Client: The target is an HTH hxlR-type domain-containing protein from Streptomyces: MCGVTAAVAVIDGKWKTALLWLLEQGPRRPGELRRSLPGLREKVLTQALREMETDGLVHREVHDVVPPKTEYSLTPFGQELADALAPLSDWGHRRLEKLAAASGSGPAPAA

The starting minibinder is: MPLSEKELRDPNPDVRASWRNLRRARDLSREMLAAGEGPSEKQMRAFLRALREGIRIQKKLAAQQ

In silico complex, binder last:
């Protein structure tokens, strides 16, 4: 139950936790991150990513192409943070699945 | 997940401490999952302490750049 809540408390915000999980899947462009998180405004995304970069959690890469492409990825420290949080997230997902099954709802769409 | 021995042996004690705390947090979270009963309050406090300390030190290191 408390894995996501614990992550939010330590990382200082729900958007940073969600960004951590998305970037664990691989490098992402800002547009991809926004599309994956409905309600996240560009200014808020930019601020969160900047803070995560300053904290050493993400790396910003500007690819030398036309037009320039910016991608974010986890640093090694960011990957270790994600790994530290993953078991608690898995435990929380199993509890949600049990509650959903008891209510007769279909399985959660989380993959 | 590979453990990086380089950071654990870095000449900067803050780098070593930051990574030790994060590894401790990871090990604690894995122990809590393996137990199958969910995290105890004591386990969660130890996990959060290690996680917060690792991140605090990392922020200190980043500010020195």
């Amino acid at each position: 139950m408390c894995g996501v809540t614990a992550a939010v408390a330590v990382i200082d915000g729900k958007w940073k936790t969600a960004l951590l999980w998305l970037l664990e899947q691989g490098p992402r462009r800002p547009g991809e991150l926004r599309r994956s998180l409905p309600g996240l405004r560009e200014k808020v995304l930019t601020q969160a990513l900047r803070e995560m970069e300053t904290d050493g959690l993400v790396h910003r890469e500007v690819h030398d192409v036309v037009p320039p492409k910016t991608e974010y990825s986890l640093t090694p420290f960011g990957q270790e943070l994600a790994d530290a949080l993953a078991p608690l997230s898995d435990w929380g997902h199993r509890r949600l699945e049990k509650l959903a099954a008891a209510s007769g709802s279909g399985p959660a769409p989380a993959a | 997940m590979p453990l990086s021995e380089k950071e654990l042996r870095d000449p900067n004690p803050d780098v070593r401490a930051s990574w030790r705390n994060l590894r401790r947090a990871r090990d604690l979270s894995r122990e809590m999952l393996a137990a199958g009963e969910g995290p105890s309050e004591k386990q969660m406090r130890a996990f959060l302490r290690a996680l917060r300390e690792g991140i605090r030190i990392q922020k200190k290191l980043a500010a020195q750049q």

Consultant: All structures and binding outcomes here are computed predictions, not measurements.

Client: What does the binder swap S18I do? Ser18, in helix 2, grazes target Phe77.

Consultant: The variant ranks worse than the start, which remains our reference. It has no reliable placement on the target, so the cause is unclear.

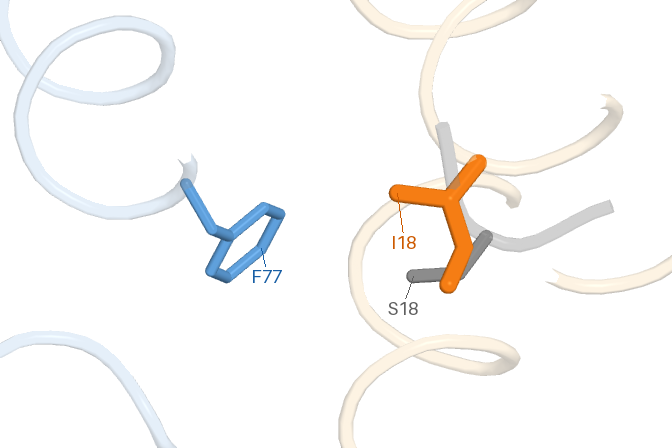
S18I beside target Phe77, with the old side chain gray, the new one orange and target residues blue. The close-ups each come from a single predicted structure, whose polar contacts are dashed; only those that persist from model to model count as bonds in the text.

Client: And R23M with S29A, in helix 2? Arg23 brushes target Glu80, while Ser29 hydrogen-bonds to the target's Ala84 backbone and rests on Pro87.

Consultant: A large predicted loss, with no dependable pose. Alanine lacks the hydroxyl for that bond, a plausible cause, though R23M may contribute.

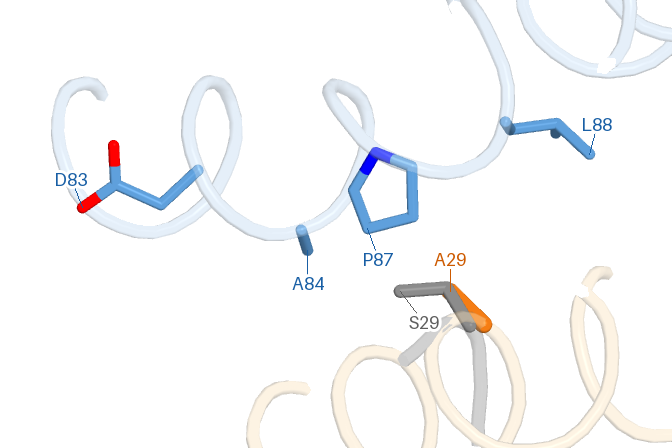
S29A with target Asp83, Ala84, Pro87 and Leu88.

Client: What about L51F? Leu51, in helix 3, sits against target Val10 and Leu81.

Consultant: It ranks worse. The binding geometry is uncertain, but an aromatic ring may be too bulky for this hydrophobic patch.

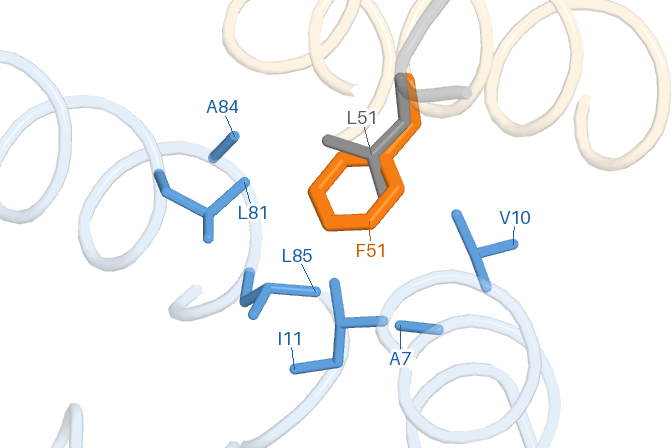
L51F among target residues including Val10 and Leu81.

Client: R23K with R26E? Arg23 skims target Glu80, and Arg26, one turn along, lies on target Asp83 and Ala84.

Consultant: Predicted affinity is lower, and no clear pose emerges. Glutamate might be repelled by those acidic target residues, but neither swap is isolated.

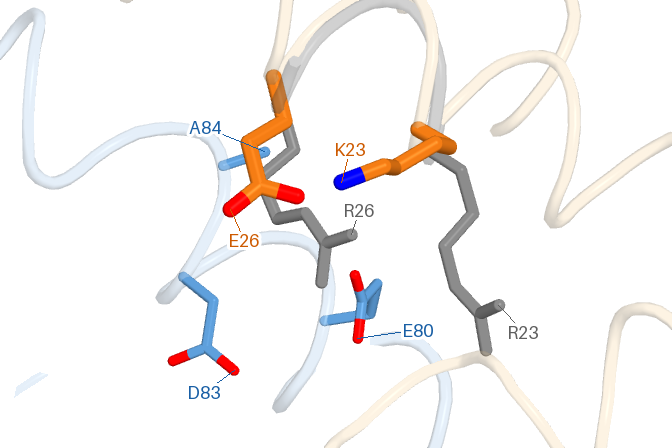
R26E and R23K with target Glu80, Asp83 and Ala84.

Client: L51I with Q58D, both in helix 3? Leu51 meets target Val10 and Leu81, and Gln58 leans on target Phe77.

Consultant: This variant ranks far worse and cannot be placed reliably. A short, charged aspartate may suit the aromatic ring poorly, although either swap could be responsible.

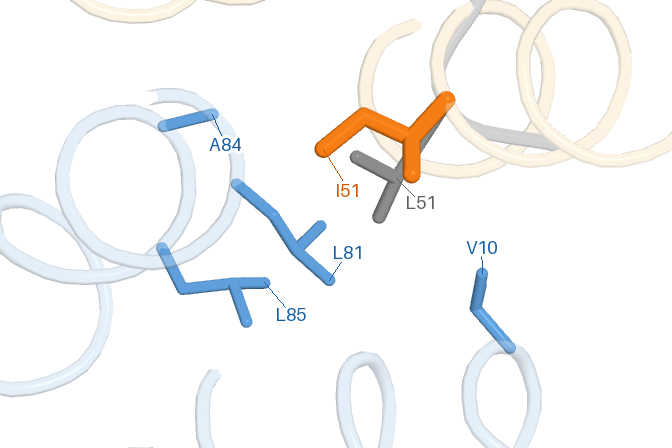
L51I laid onto the reference's pose, with target Val10, Leu81, Ala84 and Leu85.

Client: How does L33A fare? Leu33, in helix 2, touches target Pro87.

Consultant: It brings a predicted gain and becomes the reference. Ala33 still touches target Pro87, binder Arg30 joins it there, and binder Ser29 adds a hydrogen bond to the target's Leu88 backbone. The smaller side chain probably lets the helix settle closer.

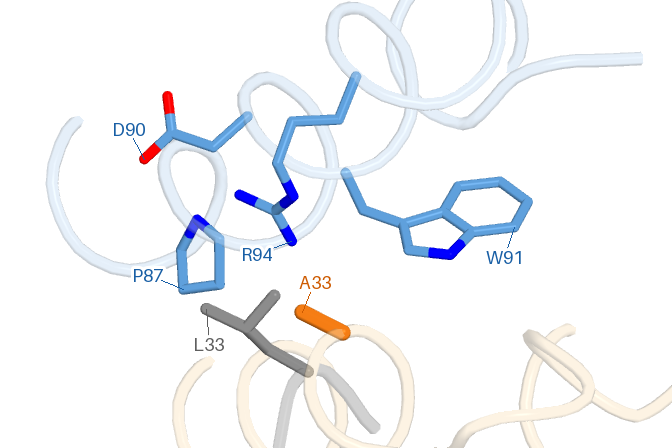
L33A with target Pro87, Asp90, Trp91 and Arg94.

Client: And K59E? Lys59, in helix 3, forms a salt bridge with target Asp55.

Consultant: Predicted affinity is much lower. No trustworthy pose results, but reversing the charge likely turns attraction into repulsion.

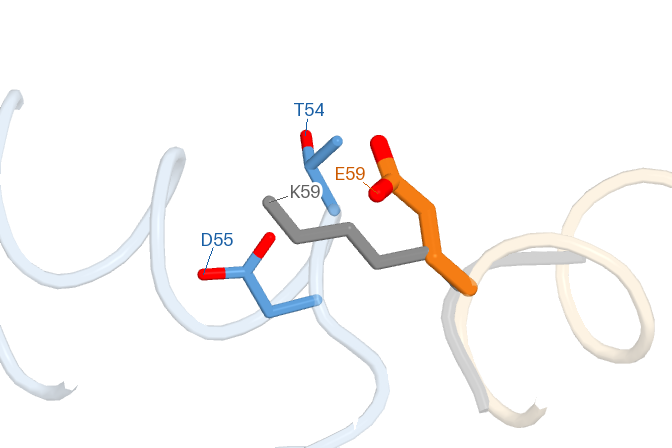
K59E with target Thr54 and Asp55.

Client: G38E with L51I? Gly38, in a loop, grazes target Trp91, while Leu51 contacts target Val10 and Leu81.

Consultant: The pair ranks better, and both swaps carry forward. Glu38 makes a salt bridge with target Arg95 and a hydrogen bond to the target's Met1 backbone, while Ile51 keeps leucine's partners. Elsewhere, binder Leu3, Met44 and Phe47 pick up target Pro76, Ala6 and Leu85, respectively, and binder Arg52 and Lys59 stop packing against target Val10 and Asp55.

The new polar contacts may help, though the credit cannot be divided. Since Ile51 is tolerated here, Q58D looks the likelier cause of the earlier loss.

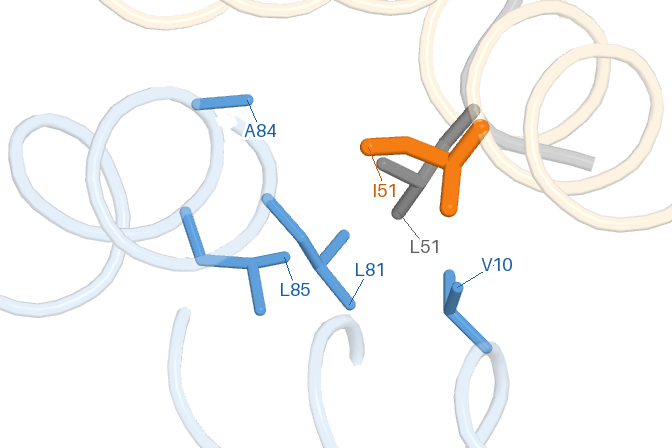
L51I with target Val10, Leu81, Ala84 and Leu85.

Client: What about A62Q? Ala62, late in helix 3, only just reaches target Thr54.

Consultant: Predicted affinity is higher, making this the reference. Gln62 rests against Gly56 in a target loop, so its extra length presumably spans a gap that alanine cannot.

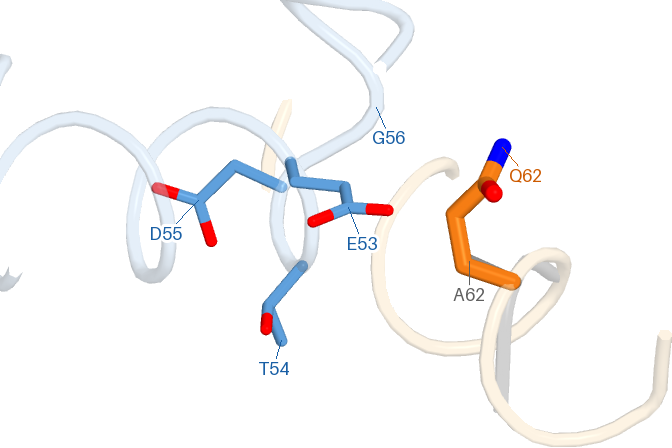
A62Q with target Glu53, Thr54, Asp55 and Gly56.

Client: M1S with L48I? The binder's Met1 has no lasting target contact, and Leu48, in helix 3, meets target Val10.

Consultant: A predicted gain, so both swaps enter the reference. Ser1 brushes target Glu80, and Ile48 stays on Val10. These small contact changes don't explain the result.

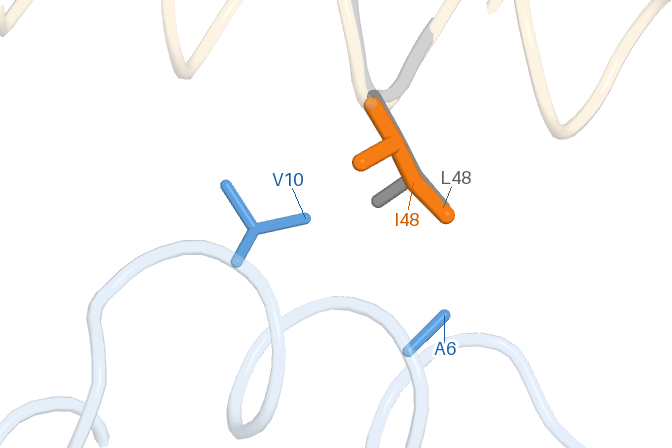
L48I with target Ala6 and Val10.

Client: P2I with I55Q? Pro2, in the opening loop, has no stable target partner, while Ile55, in helix 3, lies against target Asp55.

Consultant: The variant ranks far worse. Ile2 finds no partner either, Gln55 only skims target Val10, Leu57, Phe77 and Leu81, and binder Lys59 loses its contact with target Thr54. A polar amide in such hydrophobic surroundings is the likelier problem, though P2I may matter too.

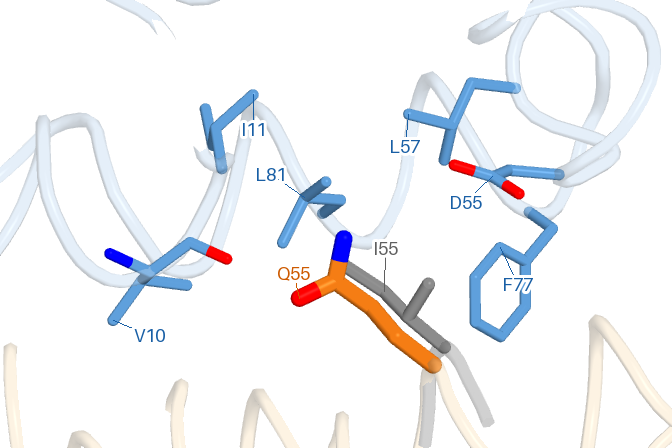
I55Q with target Val10, Ile11, Asp55, Leu57, Phe77 and Leu81.

Client: And R26Q? In the reference, Arg26 rests on target Ala84.

Consultant: That is a predicted loss. Gln26 keeps the contact, and binder Glu38 even regains its bond to the target's Met1 backbone, absent from the current reference. Positive charge near target Glu80 and Asp83 may be useful, which would also fit the R26E variant.

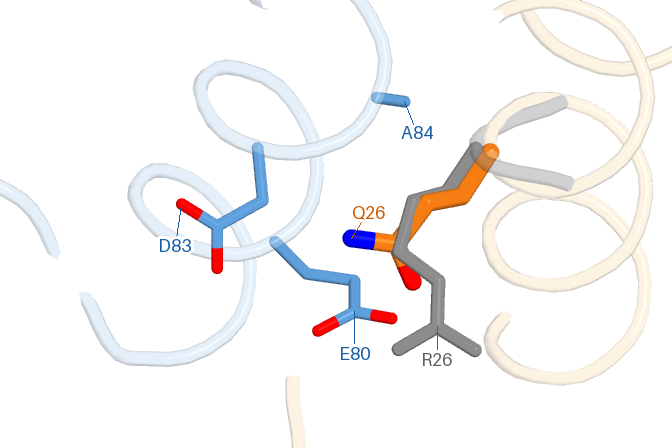
R26Q with target Glu80, Asp83 and Ala84.

Client: L22M with K59Q? Leu22, in helix 2, nestles among target Phe77, Glu80 and Leu81, and Lys59 touches target Thr54.

Consultant: The ranking is essentially unchanged, and the reference stays. Met22 keeps the same partners, Gln59 hydrogen-bonds to target Asp55, and binder Glu38 again bonds to the target's Met1 backbone. Both swaps seem tolerated, unless their effects cancel.

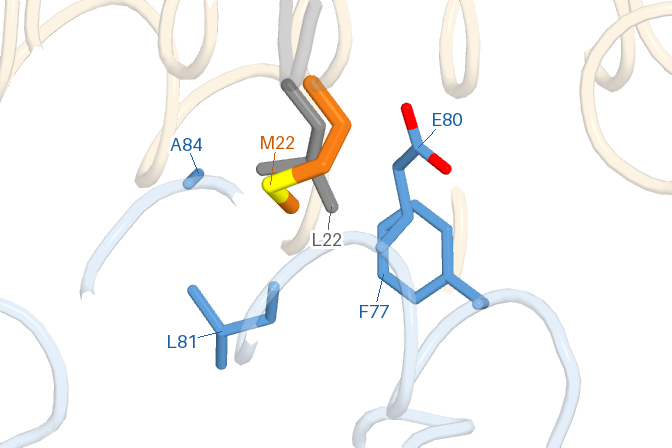
L22M with target Phe77, Glu80, Leu81 and Ala84.

Client: What about L22Q, replacing that same leucine against target Phe77, Glu80 and Leu81?

Consultant: Predicted affinity is far lower. Yet Gln22 retains those neighbors, and binder Ser29 and Ile55 add packing against target Leu88 and Phe77, respectively. Burying an amide probably costs hydrogen bonds to water, a penalty leucine and methionine largely avoid.

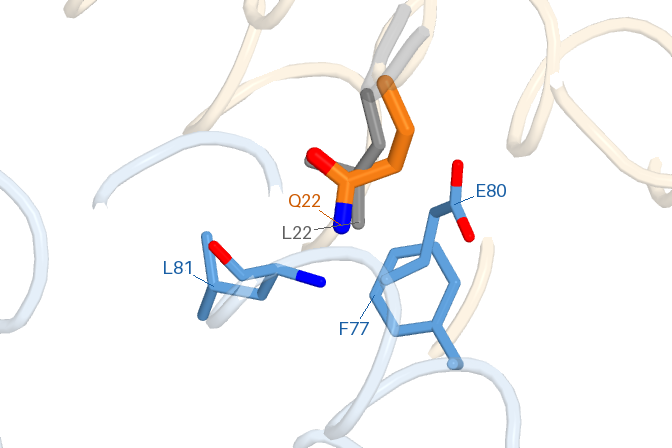
L22Q with target Phe77, Glu80 and Leu81.

Client: S4F with I51L? Ser4, in the opening loop, lightly touches target Glu80, and Ile51 sits on target Val10 and Leu81.

Consultant: This pair ranks worse. Phe4 lies against target Glu80, but Leu51 keeps only Val10. Binder Ser29 also loses its bond to target Leu88, and binder Arg30 leaves target Pro87. Either swap might shift how the helices sit.

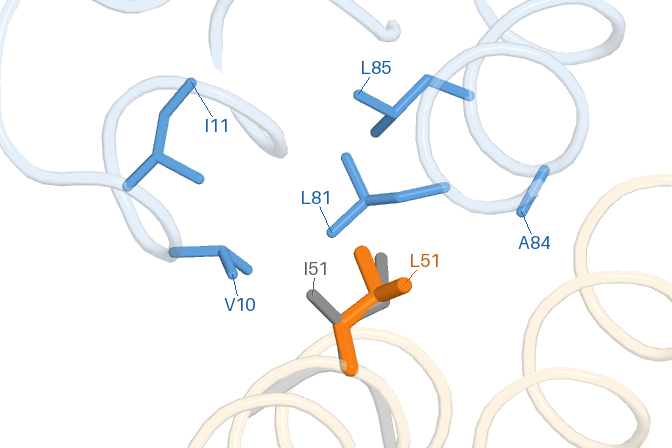
I51L with target Val10, Ile11, Leu81, Ala84 and Leu85.

Client: L22W with R30I, in helix 2? Leu22 contacts target Phe77, Glu80 and Leu81, while Arg30 leans on target Pro87.

Consultant: The predicted loss is large, and the pose is unresolved. Tryptophan may overfill a space that accepts leucine or methionine, though losing Arg30 could also hurt.

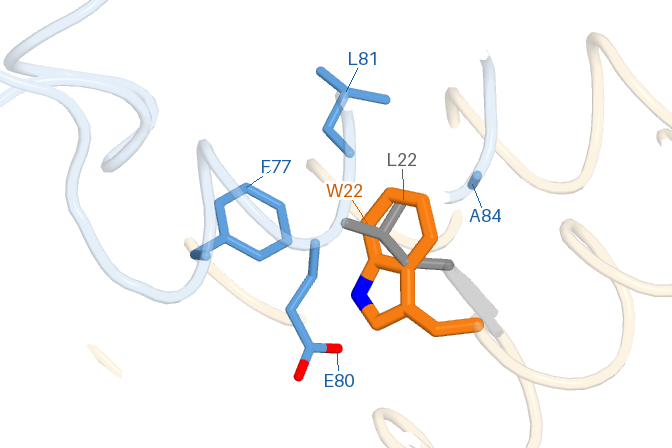
L22W with target Phe77, Glu80, Leu81 and Ala84.

Client: Which design ranks best overall?

Consultant: The one carrying M1S, L33A, G38E, L48I, L51I and A62Q. It ranks far better than the start, with a confidently predicted interface: SPLSEKELRDPNPDVRASWRNLRRARDLSREMAAAGEEPSEKQMRAFIRAIREGIRIQKKLQAQQ

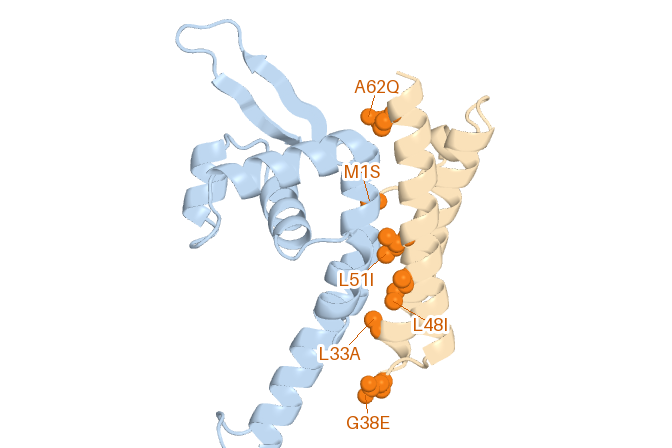
The final complex, with the target pale blue, the binder pale orange and side chains that differ from the start as orange spheres.

Client: So what does this target want from a binder?

Consultant: The predictions favor a hydrophobic face across helices 2 and 3. Binder position 22 suits leucine or methionine against target Phe77 and Leu81. Isoleucines at 48 and 51 cover target Val10, and another fits at 55, although the evidence for each comes from paired swaps. Binder Trp19 on target Phe77, Pro39 on target Trp91, and Met32, Met44 and Phe47 on target Leu88 extend this face, but no variant tests them.

Around it, they favor binder Arg26 near the acidic patch, Ser29 bonding to the target backbone, a small Ala33 against target Pro87, Glu38 pairing with target Arg95, and Gln62 reaching target Gly56. Lysine or glutamine appears acceptable at binder position 59.

They disfavor glutamine at binder position 22 and probably 55, negative charge at 59 and possibly 26 and 58, and bulky aromatic rings at 51 and perhaps 22.